Designing a minibinder against insect phosphopantothenoylcysteine decarboxylase

A surface that mixes oily side chains with polar and charged ones poses a chemical problem. Covering the oily parts is usually rewarding, but any polar group buried along the way gives up water and needs a new partner. This site on phosphopantothenoylcysteine decarboxylase from Hexapoda is such a surface, and the binder is a three-helix protein of 67 residues.

Target sequence: MMEKNKKNVLLCCTGSVATIKLKPLLDEILKHGTVVRVVVTEHAQHFFSAGDIPDGVEVFQDSDEWSMWKKRGDPVLHIDLGKWADAILIAPLDANTLAKIAQGICDNLLTCVIRAWDVRKPLLFCPAMNTRMWEHPVTASQICILKSWGYTEVPCIAKTLVCGDTGLGAMAELDTIVNALLGTISTV

Starting binder: GNEEMDRELEELIERFAKRLAKAYRAGDEALDMRISYEAVKRERKFAEKWGVDSVWVMEKLSEHTNW

Modelled complex:
């Protein structure tokens, strides 16, 4: 099949306000001939609407897996999504989900997908959290754990608040994220 | 017109940026999330009222926040 050049990207969005950037992120990824599916946590859903999702992009949430478990032999959604994906991009990755991933907790659709992910396949993560959470020593430890599995960090950036305070914790710029994703999934 | 929209946008930004800065100084992540959720809802209403892109409105506020 000549069509094996397209890459399947599973975009995972967690409970950070940075999820408001979902639409421009999707638009940019799709320009490069990728196929995208989206998985969201419950709290991420507050930051986008159906109108933000381009045609042809499926969005999955916890209730989708719950409704699929009604019969013996029904598909297991988090397994199917992992089999489908050539790469995972987590943007944004909030502190709570970072902790769950680092500890192997899989209590929602998104964390179950990641818990069953083949670590030989690429996974990129884009942290986004309050500066005080970013500066907590457990954050660096948990990021180190993910990196030890071969996952790629797209580092957070500093932003200046209206009060004049400046601190790390904001999600990386979209062009940085997209370039990292494309560099990772690009092959000959 | 556009001058009235610009004034209203500036007021929206100032309101939420100040509240988010207060939550940041308090280290209150739960309050930060609640204010952010409210801000997204208000920005959508602004966008609907003025016929502008809601993502554009949110980007304007994000220039003054840790978003």
């Amino acid at each position: 099949m000549m069509e094996k050049n397209k890459k399947n990207v599973l975009l995972c969005c967690t409970g950070s306000v940075a999820t408001i950037k979902l639409k421009p992120l999707l638009d940019e990824i799709l320009k490069h001939g990728t196929v995208v599916r989206v998985v969201v946590t419950e709290h991420a859903q507050h930051f986008f609407s159906a109108g933000d999702i381009p045609d042809g992009v499926e969005v999955f949430q916890d209730s989708d897996e719950w409704s699929m478990w009604k019969k013996r032999g029904d598909p297991v959604l988090h397994i199917d999504l992992g089999k489908w994906a050539d790469a995972i991009l987590i943007a944004p990755l909030d502190a709570n989900t970072l902790a769950k991933i680092a500890q192997g907790i899989c209590d929602n659709l998104l964390t179950c997908v990641i818990r069953a992910w083949d670590v030989r396949k690429p996974l990129l993560f884009c942290p986004a959290m309050n500066t005080r959470m970013w500066e907590h020593p457990v954050t660096a430890s948990q990021i180190c754990i993910l990196k030890s599995w071969g996952y790629t960090e797209v580092p957070c950036i500093a932003k200046t608040l209206v009060c004049g305070d400046t601190g790390l914790g904001a999600m990386a710029e979209l062009d940085t994220i997209v370039n990292a994703l494309l560099g990772t999934i690009s092959t000959v | 017109g556009n001058e009235e929209m610009d004034r209203e946008l500036e007021e929206l930004i100032e309101r939420f940026a100040k509240r988010l800065a207060k939550a940041y100084r308090a280290g209150d992540e739960a309050l930060d999330m609640r204010i952010s959720y409210e801000a997204v809802k208000r920005e959508r209403k602004f966008a609907e009222k003025w016929g502008v892109d809601s993502v554009w409105v949110m980007e304007k506020l994000s220039e003054h926040t840790n978003w």

All structures and binding outcomes here come from computational prediction, not measurement. Each round makes swaps in the baseline, the best design so far, and is judged against it. Residues belong to the binder unless marked as the target's.

Q: What do Tyr24Ser in helix 1, Gly27Glu in the following loop and Tyr in the terminal position, Trp67Tyr, do together?

A: They are predicted to impair binding, and the baseline stays. Tyr24 lies against target Thr131, Leu161 and Asp165, while Gly27 grazes target Arg132. Trp67 covers target Val17 and Ile20 and makes a backbone hydrogen bond to target Lys159. The variant cannot be placed reliably, so lost aromatic surface is only a possible cause.

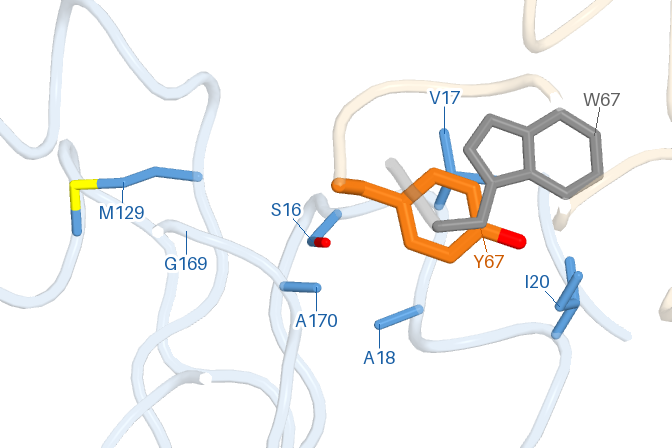
Trp67Tyr, with the old side chain gray, the new one orange, and target residues including Val17, Ile20 and Met129 blue. Throughout, dashed lines are the polar contacts of just the one model drawn; the discussion ignores those that don't recur across predictions.

Q: How does Leu20Ala, in helix 1, fare?

A: Predicted binding is essentially unchanged, and the swap is not kept. Neither side chain holds a lasting contact with the target. Ala21 loses touch with target Cys163, and Trp67 with target Ile20, at little apparent cost.

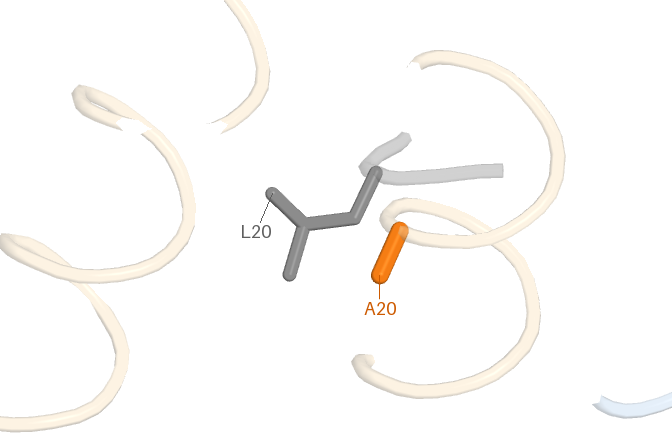
Leu20Ala, with no target residue near enough to draw.

Q: What about Ser36Leu and Arg44Asn, both in helix 2?

A: The pair is computed to be unfavorable and is dropped. Ser36 rests against target Val17, and Arg44 forms a salt bridge with target Asp52. Neutral asparagine cannot replace that charge pair, but with no dependable model of the complex, either swap could be responsible.

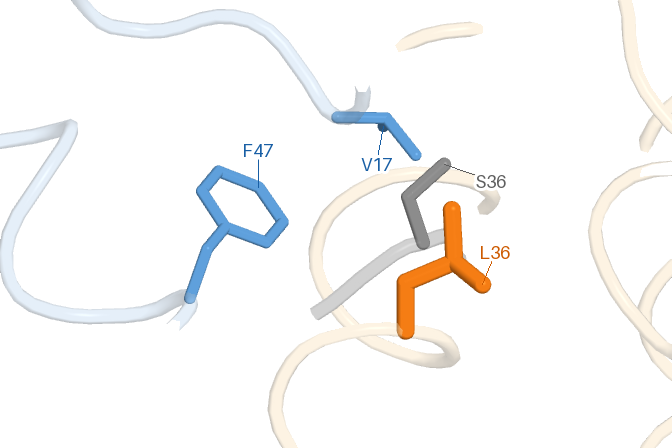
Ser36Leu beside target Val17 and Phe47.

Q: What follows from His64Tyr at the end of helix 3, with Thr65Val and Asn66Asp in the tail?

A: A large predicted gain follows, and all three enter the baseline. His64 meets target Val162 through a hydrogen bond between backbones, whereas Tyr64 lies against that valine. Thr65 and Asn66 only skim the surface, but Val65 makes a backbone hydrogen bond to target Lys159. Asp66 nestles against target Asn130 and Thr131, hydrogen bonding to the threonine's backbone and side chain. Elsewhere, Glu29 gains a hydrogen bond to target Asn130. A carboxylate is a good acceptor for such a threonine site, although no swap is isolated here.

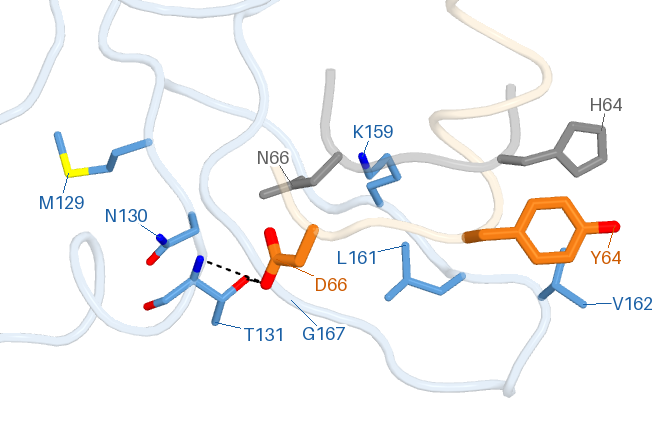
Asn66Asp and His64Tyr among target residues including Asn130, Thr131 and Val162.

Q: What does Ser36Gln do alone in helix 2?

A: Predicted binding is reduced, so serine stays. Ser36 now just brushes target Val17 and Phe47, and the longer glutamine settles against that phenylalanine. However, Tyr24 and Glu29 both lose contact with target Asn130, which may outweigh the added packing.

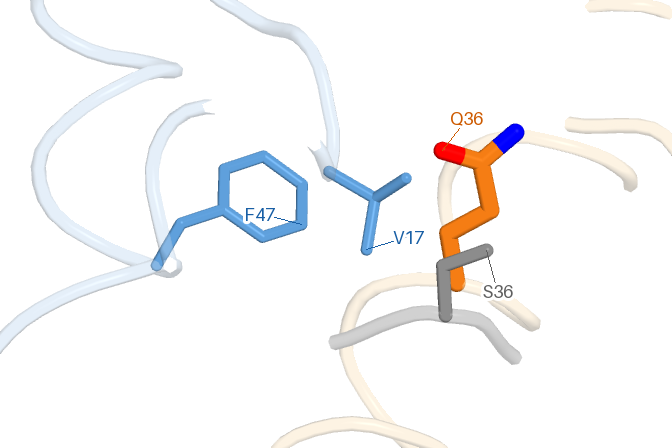
Ser36Gln with target Val17 and Phe47.

Q: How does helix 3 respond to Ser54Phe?

A: The swap is predicted to improve binding and is kept. Serine scarcely reaches target Ile20, while phenylalanine presses against it. Covering an oily side chain with a nonpolar ring is the likely benefit. Arg44 also trades a hydrogen bond to the backbone of target Phe47 for contact with target Ser49.

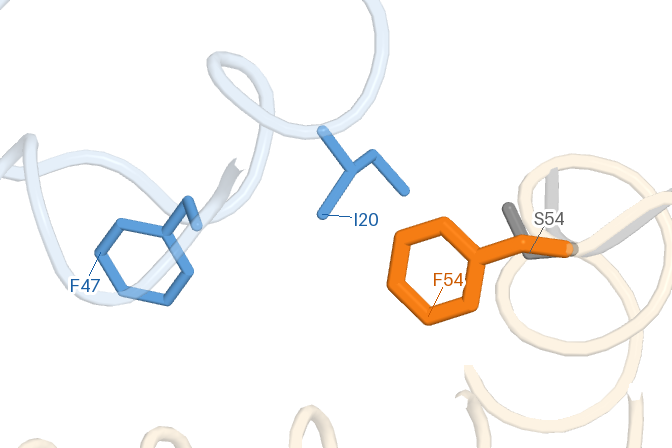
Ser54Phe near target Ile20 and Phe47.

Q: What happens with Met33Glu in helix 2?

A: The result is a large predicted loss, and methionine remains. Met33 lies against target Phe47, whereas glutamate hydrogen bonds to target His43. That bond probably fails to repay the cost of putting a charge beside an aromatic patch and removing its nonpolar cover.

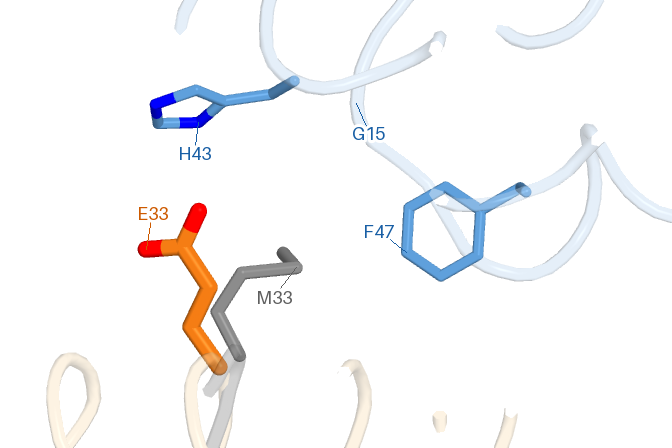
Met33Glu with target Gly15, His43 and Phe47.

Q: What if Arg25Glu in helix 1 accompanies Ser36Gln in helix 2?

A: Predicted binding is improved, and both are carried forward. Gln36 again gains contact with target Phe47. Arg25 grazes target Arg132, while Glu25 has no stable partner, so relief of repulsion between positive charges is plausible. Glutamine's earlier loss points toward Arg25Glu, but the baseline has since acquired Phe54, leaving the credit uncertain.

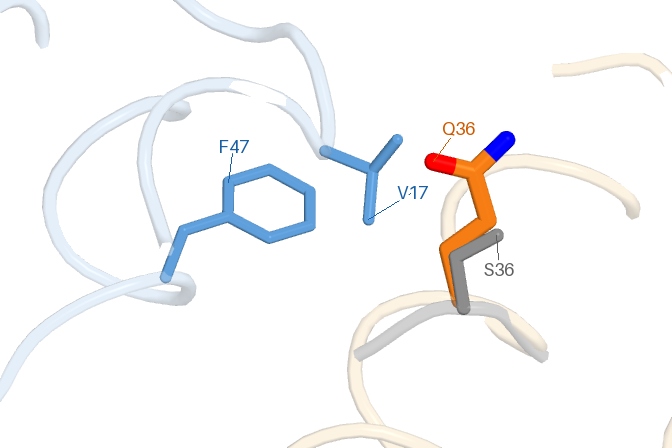
Ser36Gln alongside target Val17 and Phe47.

Q: How do Tyr24Glu in helix 1 and Tyr37Phe and Glu43Phe in helix 2 work out?

A: They are computed to be favorable and join the baseline. Tyr24 contacts target Asn130 and Arg132, whereas Glu24 forms a salt bridge with that arginine. Tyr37 hydrogen bonds to target His43 and leans on target His46 and Phe47. Lacking the hydroxyl, Phe37 sits against each of those rings. Position 43 of the binder has no lasting contact either way. Charge pairing and ring packing may both contribute.

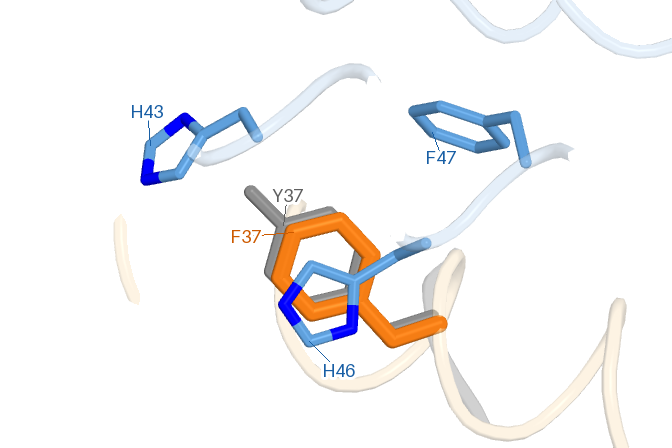
Tyr37Phe beside target His43, His46 and Phe47.

Q: What comes of Glu24Leu in helix 1 with Gln36Gly and Arg44Trp in helix 2?

A: Predicted binding is sharply reduced, and the baseline holds. Leu24 touches target Asn130 instead of pairing with target Arg132, and Gly36 hardly reaches target Phe47. Trp44 spreads over target Phe48, Ser49 and Asp52 but cannot keep the salt bridge to that aspartate. Bulk seems a poor substitute for these charge pairs.

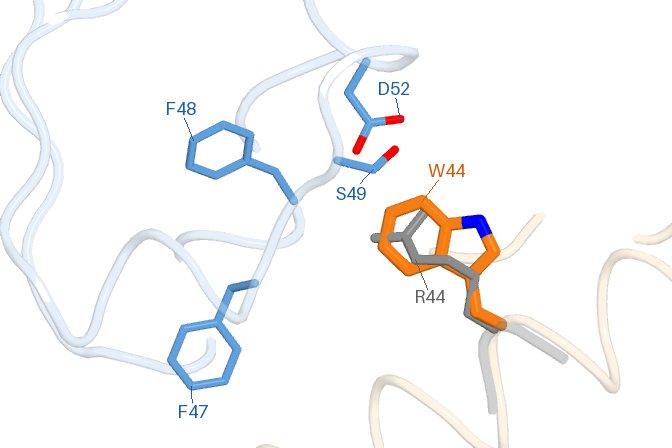
Arg44Trp with target Phe47, Phe48, Ser49 and Asp52.

Q: What happens when Phe37Tyr, Tyr64His and Asp66Asn restore three starting residues?

A: This is predicted to impair binding greatly, so none is kept. Tyr37 regains its hydrogen bond to target His43, and His64 still touches target Val162. Asn66 keeps the hydrogen bonds to target Thr131 but loses the close fit against it and target Asn130. The bridge from Glu24 to target Arg132 also disappears. These modest changes only partly explain so large an effect.

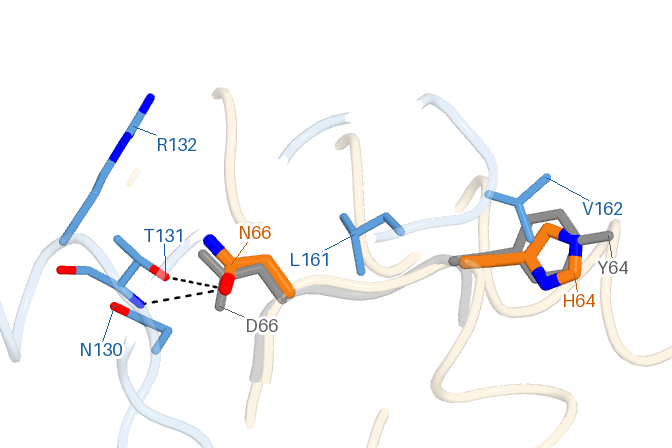
Asp66Asn and Tyr64His near target Asn130, Thr131, Arg132 and Val162.

Q: What about Arg44Ser in helix 2, Tyr64Met in helix 3 and Asp66His in the tail?

A: The set is computed to be strongly unfavorable and is discarded. Ser44 gives up the bridge to target Asp52, while Met64 keeps contact with target Val162. His66 leaves target Asn130 and Thr131 for target Leu161 and a hydrogen bond to target Asp165. The new partners apparently do not make up for the old.

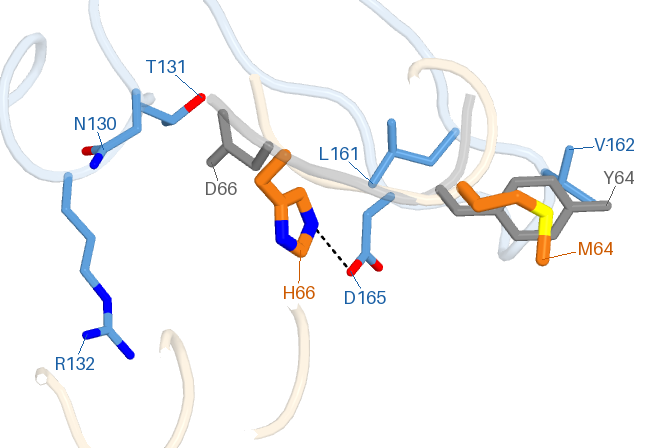
Asp66His and Tyr64Met with target Thr131, Leu161, Val162 and Asp165.

Q: How do Lys18Glu in helix 1, Ser62Lys in helix 3 and Asp66Asn in the tail fare?

A: They bring a large predicted loss and are set aside. Position 18 has no stable contact in either form. Lys62 retains serine's backbone hydrogen bond to target Lys159 but brings a positive charge near target Lys21. Asn66 still bonds to the side chain of target Thr131, yet loses its backbone and the surrounding packing. Repulsion and a looser tail are both plausible causes.

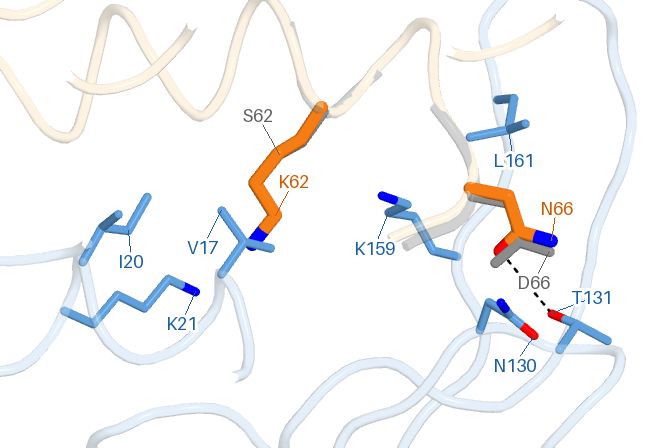
Asp66Asn and Ser62Lys among target Lys21, Asn130, Thr131 and Lys159.

Q: What do Val55Asp and Tyr64Ile in helix 3 do with Val65Ile in the tail?

A: Predicted binding is much reduced, and the baseline stands. Val55 rests on target Pro24, Tyr64 meets target Val162, and Val65 has its backbone hydrogen bond to target Lys159. A charge facing proline's nonpolar ring could be costly, but the variant's placement is too uncertain to tell.

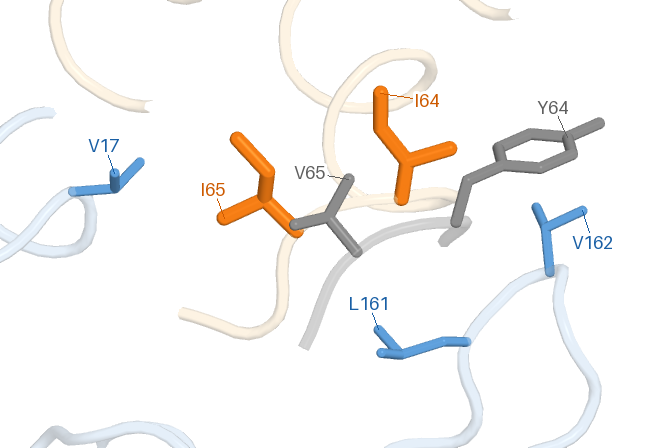
Val65Ile and Tyr64Ile with target Val17, Leu161 and Val162.

Q: What is the effect of Glu29Gly in helix 2?

A: Predicted binding stays about level, and glutamate is retained. By this round Glu29 only brushes target Met133, and glycine makes no lasting contact, so there is probably little to lose.

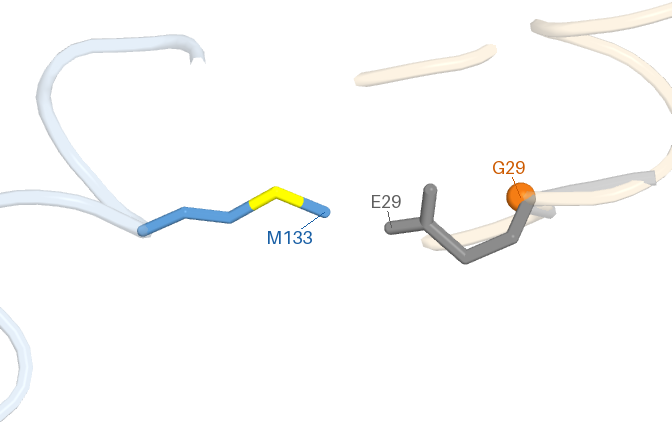
Glu29Gly near target Met133.

Q: How does Gln36Val in helix 2 combine with Glu59Asp and Tyr64Lys in helix 3?

A: The combination is computed to be highly unfavorable and is not adopted. Val36 and Lys64 preserve contact with target Phe47 and Val162, respectively. Glu59 forms a salt bridge with target Lys21, which the shorter aspartate hardly reaches. That lost pairing may matter, as may replacing a ring with a charged chain beside the target's valine.

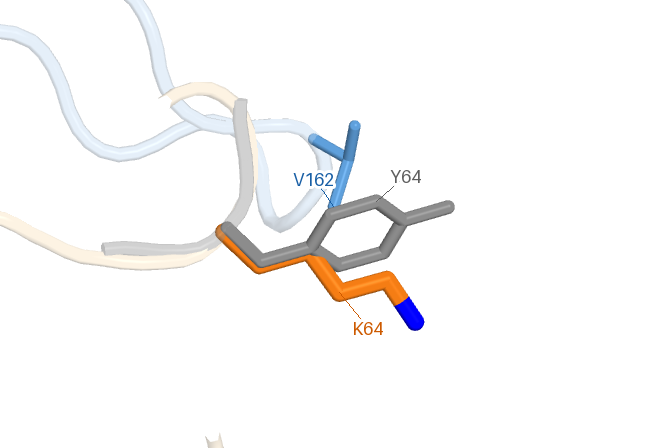
Tyr64Lys beside target Val162.

Q: What results from Met33Leu in helix 2 with Val65Trp and Asp66Leu in the tail?

A: This round gives a predicted loss, leaving the baseline intact. Leu33 meets target His43 more closely than methionine does. Trp65 trades the backbone hydrogen bond to target Lys159 for contact with target Val17. Leu66 abandons target Asn130 and Thr131 for target Lys159, Gly167 and Gly169. Glu59 gains a salt bridge to target Lys159, but Glu24 loses its own, and Ser62 its backbone hydrogen bond. The added nonpolar contact seemingly cannot repay the polar losses.

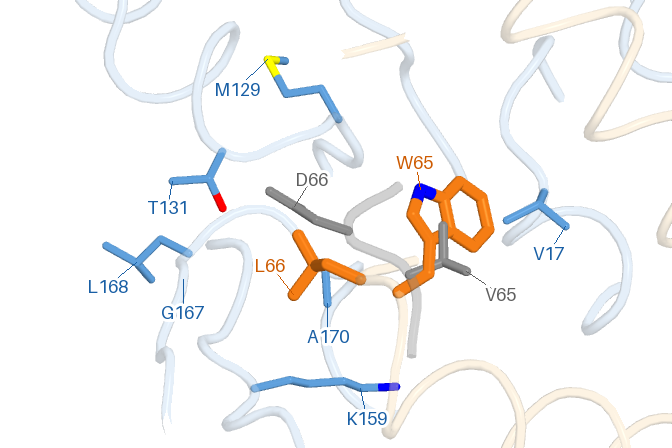
Asp66Leu and Val65Trp among target Val17, Thr131, Lys159 and Gly167.

The best design overall shows a large predicted gain over the start. It carries Tyr24Glu, Arg25Glu, Ser36Gln, Tyr37Phe, Glu43Phe, Ser54Phe, His64Tyr, Thr65Val and Asn66Asp.

Final binder: GNEEMDRELEELIERFAKRLAKAEEAGDEALDMRIQFEAVKRFRKFAEKWGVDFVWVMEKLSEYVDW

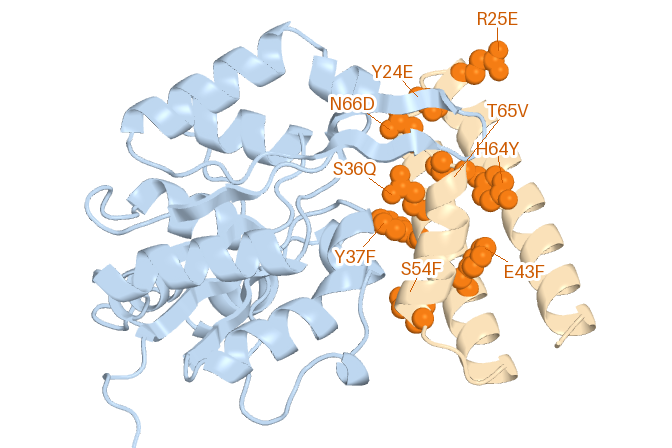
The whole final complex, with the target pale blue, the binder pale orange and side chains that differ from the start as orange spheres.

The predictions favor nonpolar cover for this target's oily and aromatic residues. Phe54, the only gain traced to a single swap, joins Met58 over target Ile20. Phe37 and Val40 meet target Phe47, Val55 meets target Pro24, Tyr64 meets target Val162, and Trp67 meets target Val17. Gln36 also reaches target Phe47, though its own value is uncertain.

Around these patches, the favored design pairs Glu24, Arg44 and Glu59 with target Arg132, Asp52 and Lys21, respectively. Positions 62, 63 and 65 make backbone hydrogen bonds along target Lys159 and Val162, and the short, acidic Asp66 fits target Asn130 and Thr131. Every round replacing Arg44, Tyr64 or Asp66 gives a predicted loss, although always alongside other swaps. The predictions argue against a negative charge at position 33 and, less directly, against one at 55, a positive charge near target Lys21, and trading matched polar contacts for bulk.